# Mutating a minibinder against a phage tail assembly chaperone

The target was the phage tail assembly chaperone protein (TAC) from Bacillota.

Target sequence: MRYTEFKVGDNEYKLRLAANEMVNIEKKIGANILDIFMKEGQIPTMEELLMVLHGSLQKFQHNITLADTYDIYDEYVDDGGTFEDLIEVIIDVFEVSGFFKKEDLEEGKKKLEESQKKKSK

Starting binder sequence: SNMIVLVMLLPLEFISVMRELFSEEDKAKIEKMYNKVVRQANKGDEDKMDKAFDEAIEYMNEAMERKEKQ

Folding the sequences together gives this model.
Amino acid sequence: MRYTEFKVGDNEYKLRLAANEMVNIEKKIGANILDIFMKEGQIPTMEELLMVLHGSLQKFQHNITLADTYDIYDEYVDDGGTFEDLIEVIIDVFEVSGFFKKEDLEEGKKKLEESQKKKSK
Amino acid sequence: SNMIVLVMLLPLEFISVMRELFSEEDKAKIEKMYNKVVRQANKGDEDKMDKAFDEAIEYMNEAMERKEKQ
């Protein structure tokens, strides 16, 4: 069974966005879950990312609330995690959850890394 | 399709660059380029979206180079 590992403090969470949680999120936002990333003029919001993280925690963990998820993110930041790092984690979750192929993700990351390599000498 | 992946990865570079830039002209242009990538993806035009993505990344790199030389 595929999942993304998410290490925060001494905890190692397993993330998978199951179909029922995809439906729950779409009901809350009133749109396709991919609209989180596909809105003109807006990057994903913290609320949207934490809603997805909360849904991703449900498959393998027990009784983790949205409020617990906020505390987990705060601990992640205390460990040196960033908002951008969380976005990357969520993208990996989408891959393991069947939104796109692993090779497409690897190609996209390579394309972005090549841009960053030119910039960072 | 790699189009969805590129749209989802674009915020990583956008946030990093916008945090570092002070030029309002560069920020405004990068925002327009970001919106063009999203618009092409929503139309399902993979070729135009890929081109818009490359143009946005190239401009972001150039803007960062100008900032670093100041």

All structures and binding outcomes described here were predicted by computer, not measured.

## Design 1: I57H and N61D

The starting binder served as the first template, the best design so far. In its helix 3, Ile57 rested against target Ser115, and Asn61 hydrogen-bonded to the same serine.

The mutant was predicted to bind more weakly. His57 still met Ser115, but Asp61 only grazed target Lys119. The lost hydrogen bond may have contributed, as may lost packing on target Phe37 and Ile43.

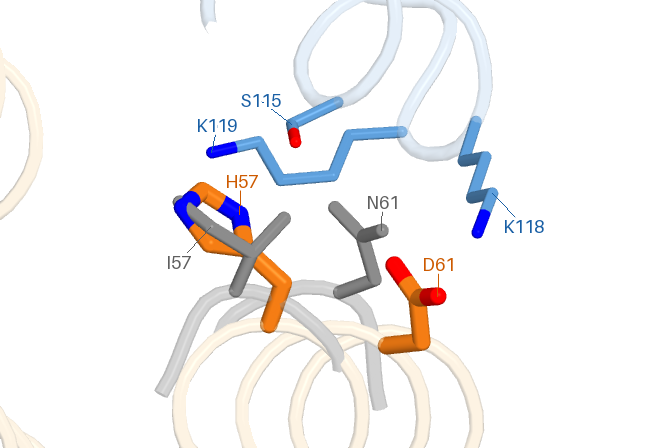
I57H and N61D near target Ser115, Lys118 and Lys119, with the old binder overlaid on the new pose, old side chains gray, new ones orange and target residues blue. These views use one predicted model apiece and draw its polar contacts as dashes; a bond that most other predictions lack is treated as absent in the text.

## Design 2: P11E and I15K

In binder helix 1, Pro11 touched target Pro44, while Ile15 lay against target Ile43, Phe83 and Glu84.

Predicted binding was about the same, so the template stayed. Glu11 added target Phe37 and Ile43, and Lys15 added target Ile87. Both charged side chains have nonpolar stems, which plausibly let them pack on this hydrophobic surface.

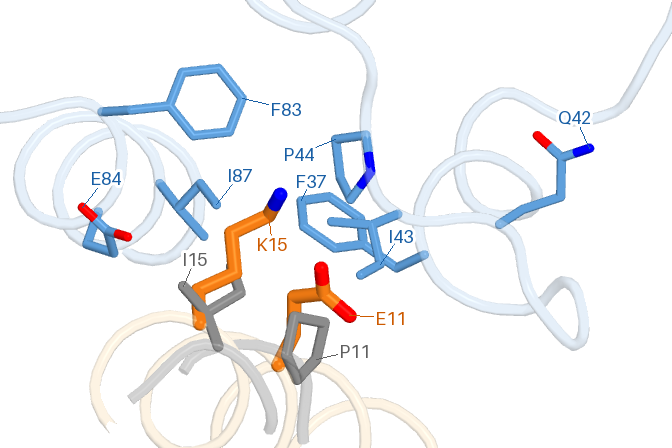
P11E and I15K with target Phe37, Ile43, Pro44, Phe83, Glu84 and Ile87.

## Design 3: S16K and E58V

Neither Ser16 in binder helix 1 nor Glu58 in helix 3 made consistent contact with the target.

This design was predicted to bind far more tightly and became the template. Lys16 found no partner, but Val58 settled against target Lys118, Lys119 and Ser120. Nearby, binder Phe53 reached target Leu112, and binder Asp54 hydrogen-bonded to target Ser115. Valine may have seated helix 3 against the lysines' nonpolar stems, although neither mutation was tested alone.

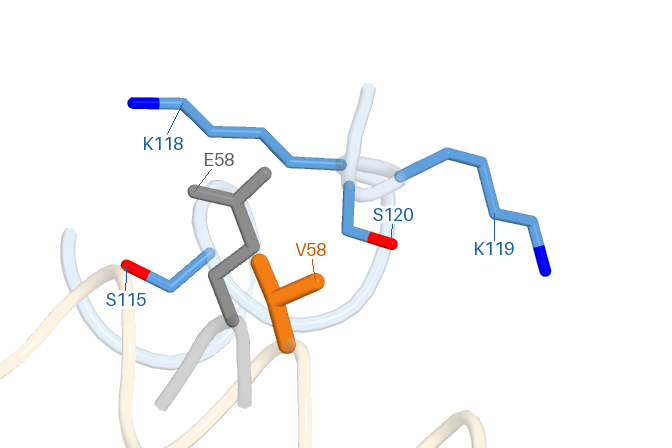
E58V beside target Ser115, Lys118, Lys119 and Ser120.

## Design 4: V5L and I15Q

Early in binder helix 1, Val5 contacted target Phe100, Asp104 and Leu105. Further along, Ile15 covered target Ile43, Phe83 and Glu84.

The pair was predicted to bind far more weakly, and no reliable bound arrangement emerged. Glutamine's polar amide may have suited the hydrophobic patch poorly, or leucine may have fitted less well than valine.

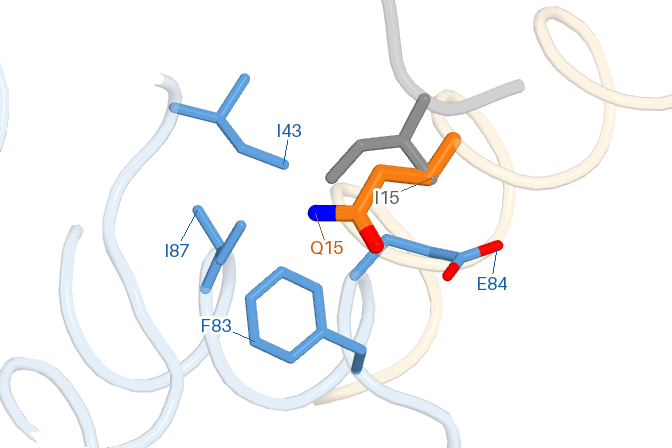
I15Q overlaid on the template's pose, near target Ile43, Phe83, Glu84 and Ile87.

## Design 5: V5I and D54E

Binder Val5, beside target Phe100, was changed along with helix 3's Asp54, which hydrogen-bonded to target Ser115 and formed a salt bridge with target Lys118.

Though both mutations were conservative, the design was predicted to bind much more weakly. Ile5 kept valine's partners, whereas Glu54 lost those polar interactions and merely touched target Lys111. That suggested Glu54 as the costlier change, without proving it.

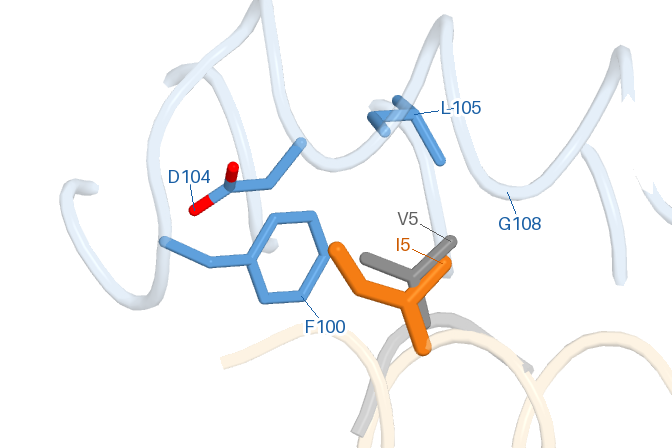
V5I among target Phe100, Asp104, Leu105 and Gly108.

## Design 6: R39H and F53W

Arg39 in binder helix 2 formed a salt bridge with target Glu40. Phe53 in helix 3 leaned on target Lys111 and Leu112.

Predicted binding was far weaker, and the binder could not be placed with confidence. Histidine, shorter and mostly uncharged, would probably have lost the salt bridge, while tryptophan may have crowded its neighbours.

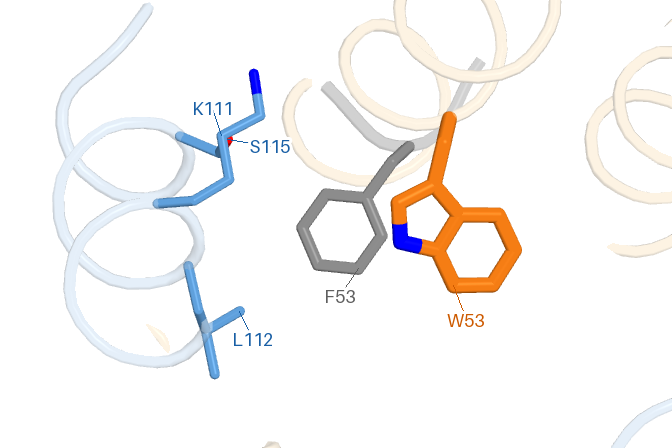
F53W superimposed on the template's pose, with target Lys111, Leu112 and Ser115.

## Design 7: M8I and I15N

From binder helix 1, Met8 reached into a hydrophobic cluster of target Phe37, Ile91, Phe94 and Phe100. Two turns later, Ile15 met target Ile43, Phe83 and Glu84.

This mutant was predicted to bind far more weakly. Ile8 no longer touched target Phe94 or Phe100, and Asn15 hydrogen-bonded to Glu84 but left Phe83. The new bond apparently could not repay the lost hydrophobic packing.

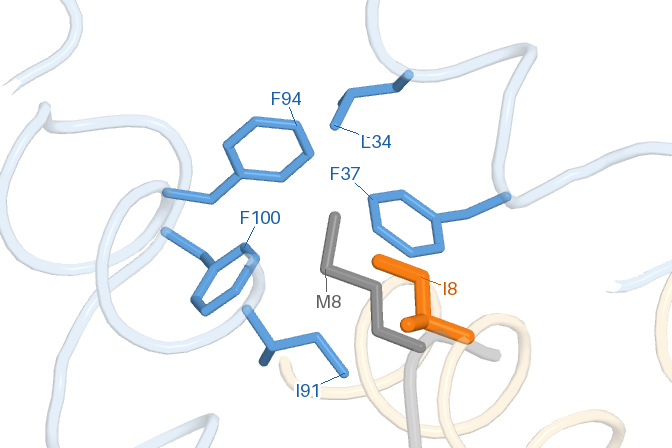
M8I with target Leu34, Phe37, Ile91, Phe94 and Phe100.

## Design 8: L12A and D54E

Leu12, midway along binder helix 1, nestled against target Glu84, Ile87 and Glu88. Binder Asp54 engaged target Ser115 and Lys118.

The prediction was for much weaker binding, with no dependable structure of the complex. Alanine probably left a gap, but D54E had also appeared in design 5, so the loss could not be assigned to L12A alone.

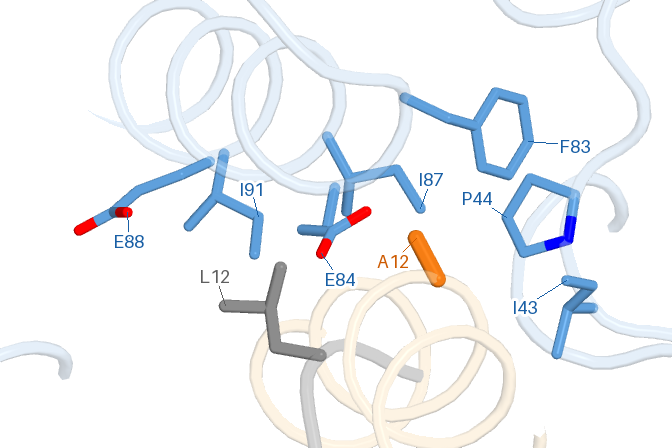
L12A on the template's pose, with target residues including Glu84, Ile87, Glu88 and Ile91.

## Design 9: V7I and F53L

Val7 in binder helix 1 touched target Phe37 and Met38, and binder Phe53 lay across target Lys111 and Leu112.

Both positions stayed hydrophobic, yet the design was predicted to bind far more weakly. Its placement was too uncertain to give contacts. Shape may have mattered, since isoleucine added bulk and leucine removed a flat ring.

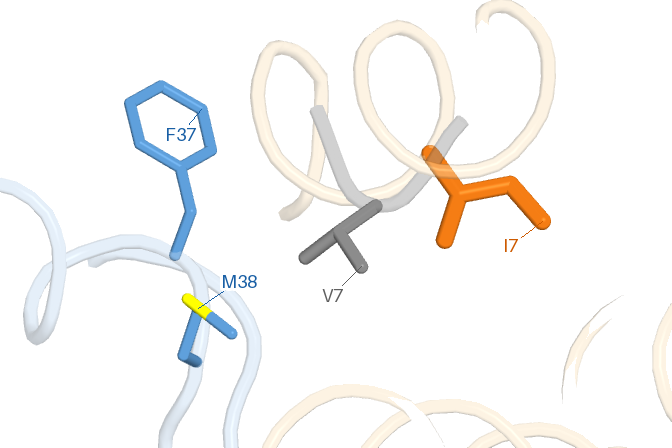
V7I overlaid on the template's pose, beside target Phe37 and Met38.

## Design 10: L12Y and E62Y

Binder Leu12 sat against the target helix carrying Ile87. Glu62, late in binder helix 3, hydrogen-bonded to the side chain and backbone of target Ser120.

With both tyrosines, the binder was predicted to bind much more weakly and had no trustworthy docked position. Tyr12 may have been too large for its site, and Tyr62 may have disrupted the hydrogen bonding.

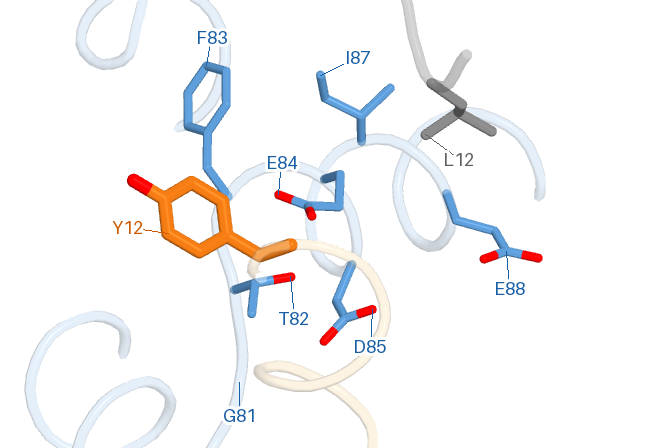
L12Y laid onto the template's pose, near target Phe83, Glu84, Ile87 and Glu88.

## Design 11: L6Q and F53I

Leu6 in binder helix 1 contacted target Gly108 and Lys111, sharing that lysine with binder Phe53.

Predicted binding fell sharply, and the complex could not be modelled reliably. Glutamine may have weakened a nonpolar contact. Every replacement of Phe53 had accompanied a large loss, hinting that its ring fitted well, though each came with a second mutation.

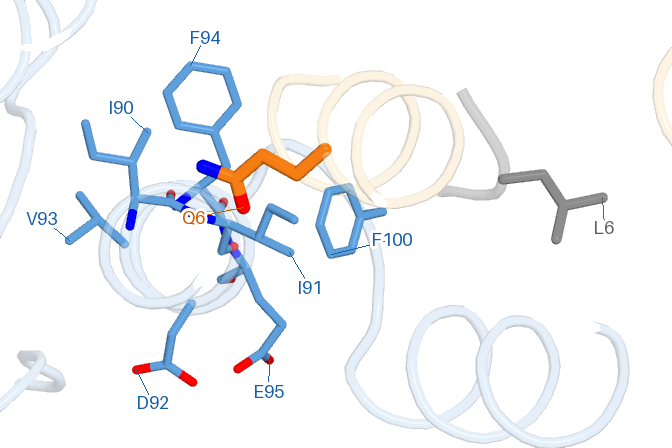
L6Q on the template's pose, with target residues including Ile91, Phe94 and Phe100.

## Design 12: P11M and D54W

Binder Pro11 touched target Pro44, and binder Asp54 made polar interactions with target Ser115 and Lys118.

This design was predicted to bind about as tightly as the template and was not carried forward. Met11 added target Phe37, Ile43 and Ile87, while Trp54 lay against Ser115 and Lys118. The new packing may have offset the lost salt bridge and binder Met8's separation from target Phe100. Aspartate was evidently not indispensable at position 54.

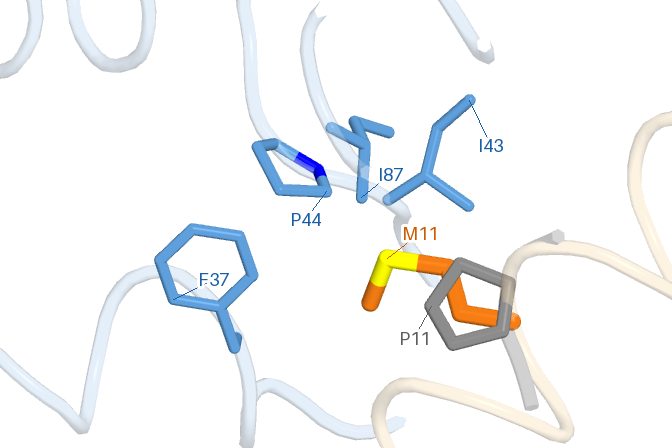
P11M among target Phe37, Ile43, Pro44 and Ile87.

## Design 13: M8W and D54Y

Binder Met8 occupied the cluster around target Phe37 and Phe94, while binder Asp54 paired with target Lys118.

The double aromatic mutant was predicted to bind far more weakly, leaving its contacts uncertain. Because position 54 had accepted a large ring in design 12, the likelier cause was rigid Trp8 failing to fit where flexible methionine had.

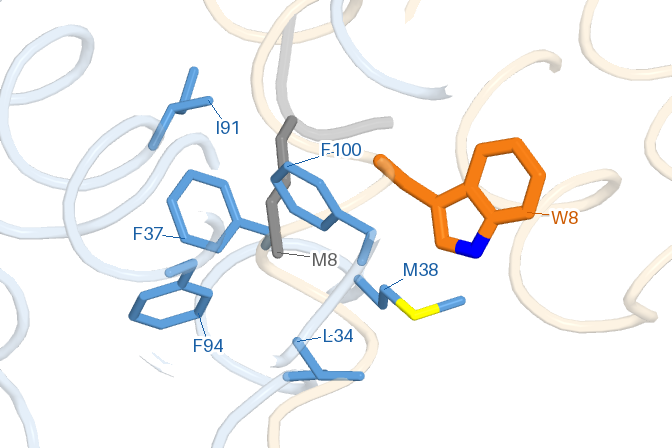
M8W superimposed on the template's pose, near target Phe37, Ile91, Phe94 and Phe100.

## Design 14: P11T and M18Q

Both mutations fell in binder helix 1, where Pro11 met target Pro44 and Met18 had no lasting target contact.

The result was predicted to bind more tightly and became the new template. Thr11 traded Pro44 for target Phe37 and Ile43, binder Ile4 gained target Met38, and Gln18 stayed out of contact. Removing proline may have relaxed the helix, but glutamate and methionine had removed it without a net gain. Threonine's compact shape or an indirect effect of Gln18 could have made the difference.

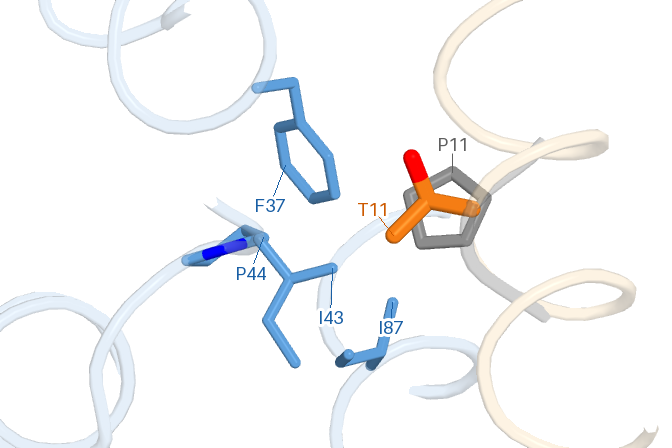
P11T with target Phe37, Ile43, Pro44 and Ile87.

## Design 15: V5I and I57V

In the new template, Val5 touched target Phe100, Asp104 and Leu105, and Ile57 touched target Leu112, Ser115 and Gln116.

Predicted binding hardly changed, and the template was retained. Both new residues kept their predecessors' partners, suggesting some latitude in size. This tolerance of V5I strengthened the suspicion that D54E had hurt design 5.

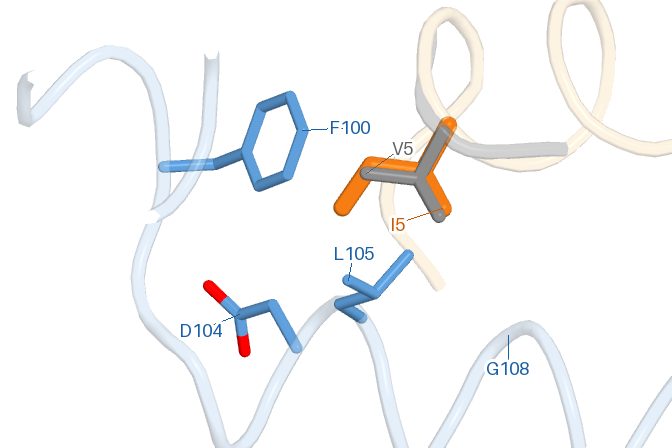
V5I beside target Phe100, Asp104, Leu105 and Gly108.

## Design 16: V5I and N61M

The same mutation beside target Phe100 was combined with one at binder Asn61, which hydrogen-bonded to the backbone of target Gln116.

The mutant was predicted to bind about equally well, so it did not replace the template. Ile5 kept its contacts, and Met61 rested on Gln116 without the hydrogen bond. Packing may have substituted for that bond, which Asp61 had scarcely offered in design 1.

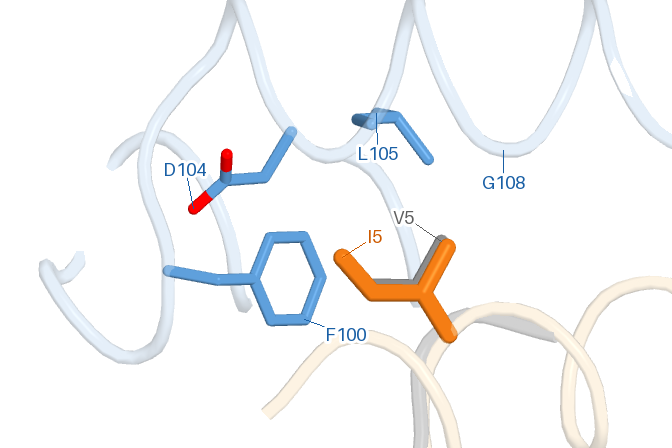
V5I facing target Phe100, Asp104, Leu105 and Gly108.

## Design 17: V5K and E62S

Binder Val5 lay against target Phe100, Asp104 and Leu105, and binder Glu62 hydrogen-bonded to target Ser120.

This design was predicted to bind far more weakly. Lys5 lost Leu105 and formed no salt bridge with Asp104, while Ser62 lost steady contact with the target. A charge in a largely nonpolar site and a side chain too short to reach Ser120 could both have contributed.

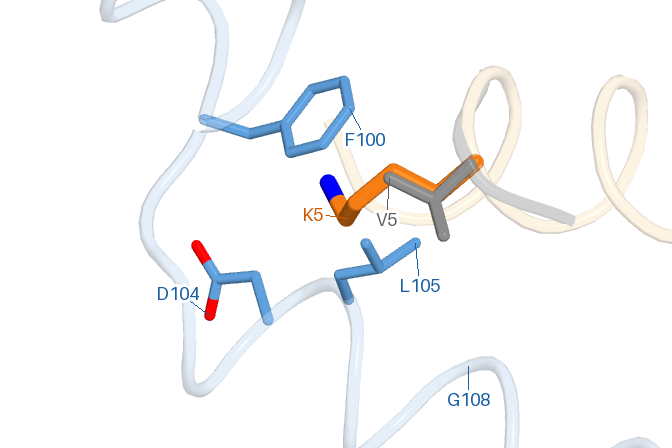
V5K near target Phe100, Asp104, Leu105 and Gly108.

## The final design and what the target wants

Design 14 was the best overall. Carrying P11T, S16K, M18Q and E58V, it was predicted to bind far more tightly than the starting binder, with a confidently modelled interface.

Final binder sequence: SNMIVLVMLLTLEFIKVQRELFSEEDKAKIEKMYNKVVRQANKGDEDKMDKAFDEAIVYMNEAMERKEKQ

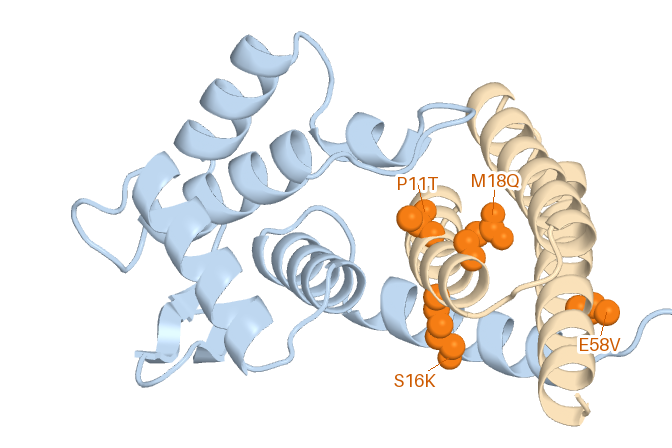
The final complex, with the target pale blue, the binder pale orange and side chains that differ from the start as orange spheres.

The predictions favored a closely fitted, largely hydrophobic face on binder helix 1. It had flexible Met8 in the target's phenylalanine-rich cluster, Leu12 against target Ile87, and nonpolar reach from position 15 to target Phe83. Valine or isoleucine suited position 5, alongside Leu6 and Val7. Compact Thr11, introduced with Gln18, met target Phe37 and Ile43.

On binder helix 3, they favored Phe53, a branched nonpolar residue at 57, and Val58 (introduced with Lys16), all along the target's stretch from Lys111 to Ser120. Polar contacts completed the interface: binder Arg39 with target Glu40, binder Asp54 with target Lys111, Ser115 and Lys118, and binder Glu62 with target Ser120.

Because mutations came in pairs, the warnings for single binder positions remained inferences. The predictions argued against reshaping Met8, Leu12 or Phe53, placing amides at 6 or 15, putting lysine at 5 or glutamate at 54, and giving up the polar contacts of Arg39 or Glu62.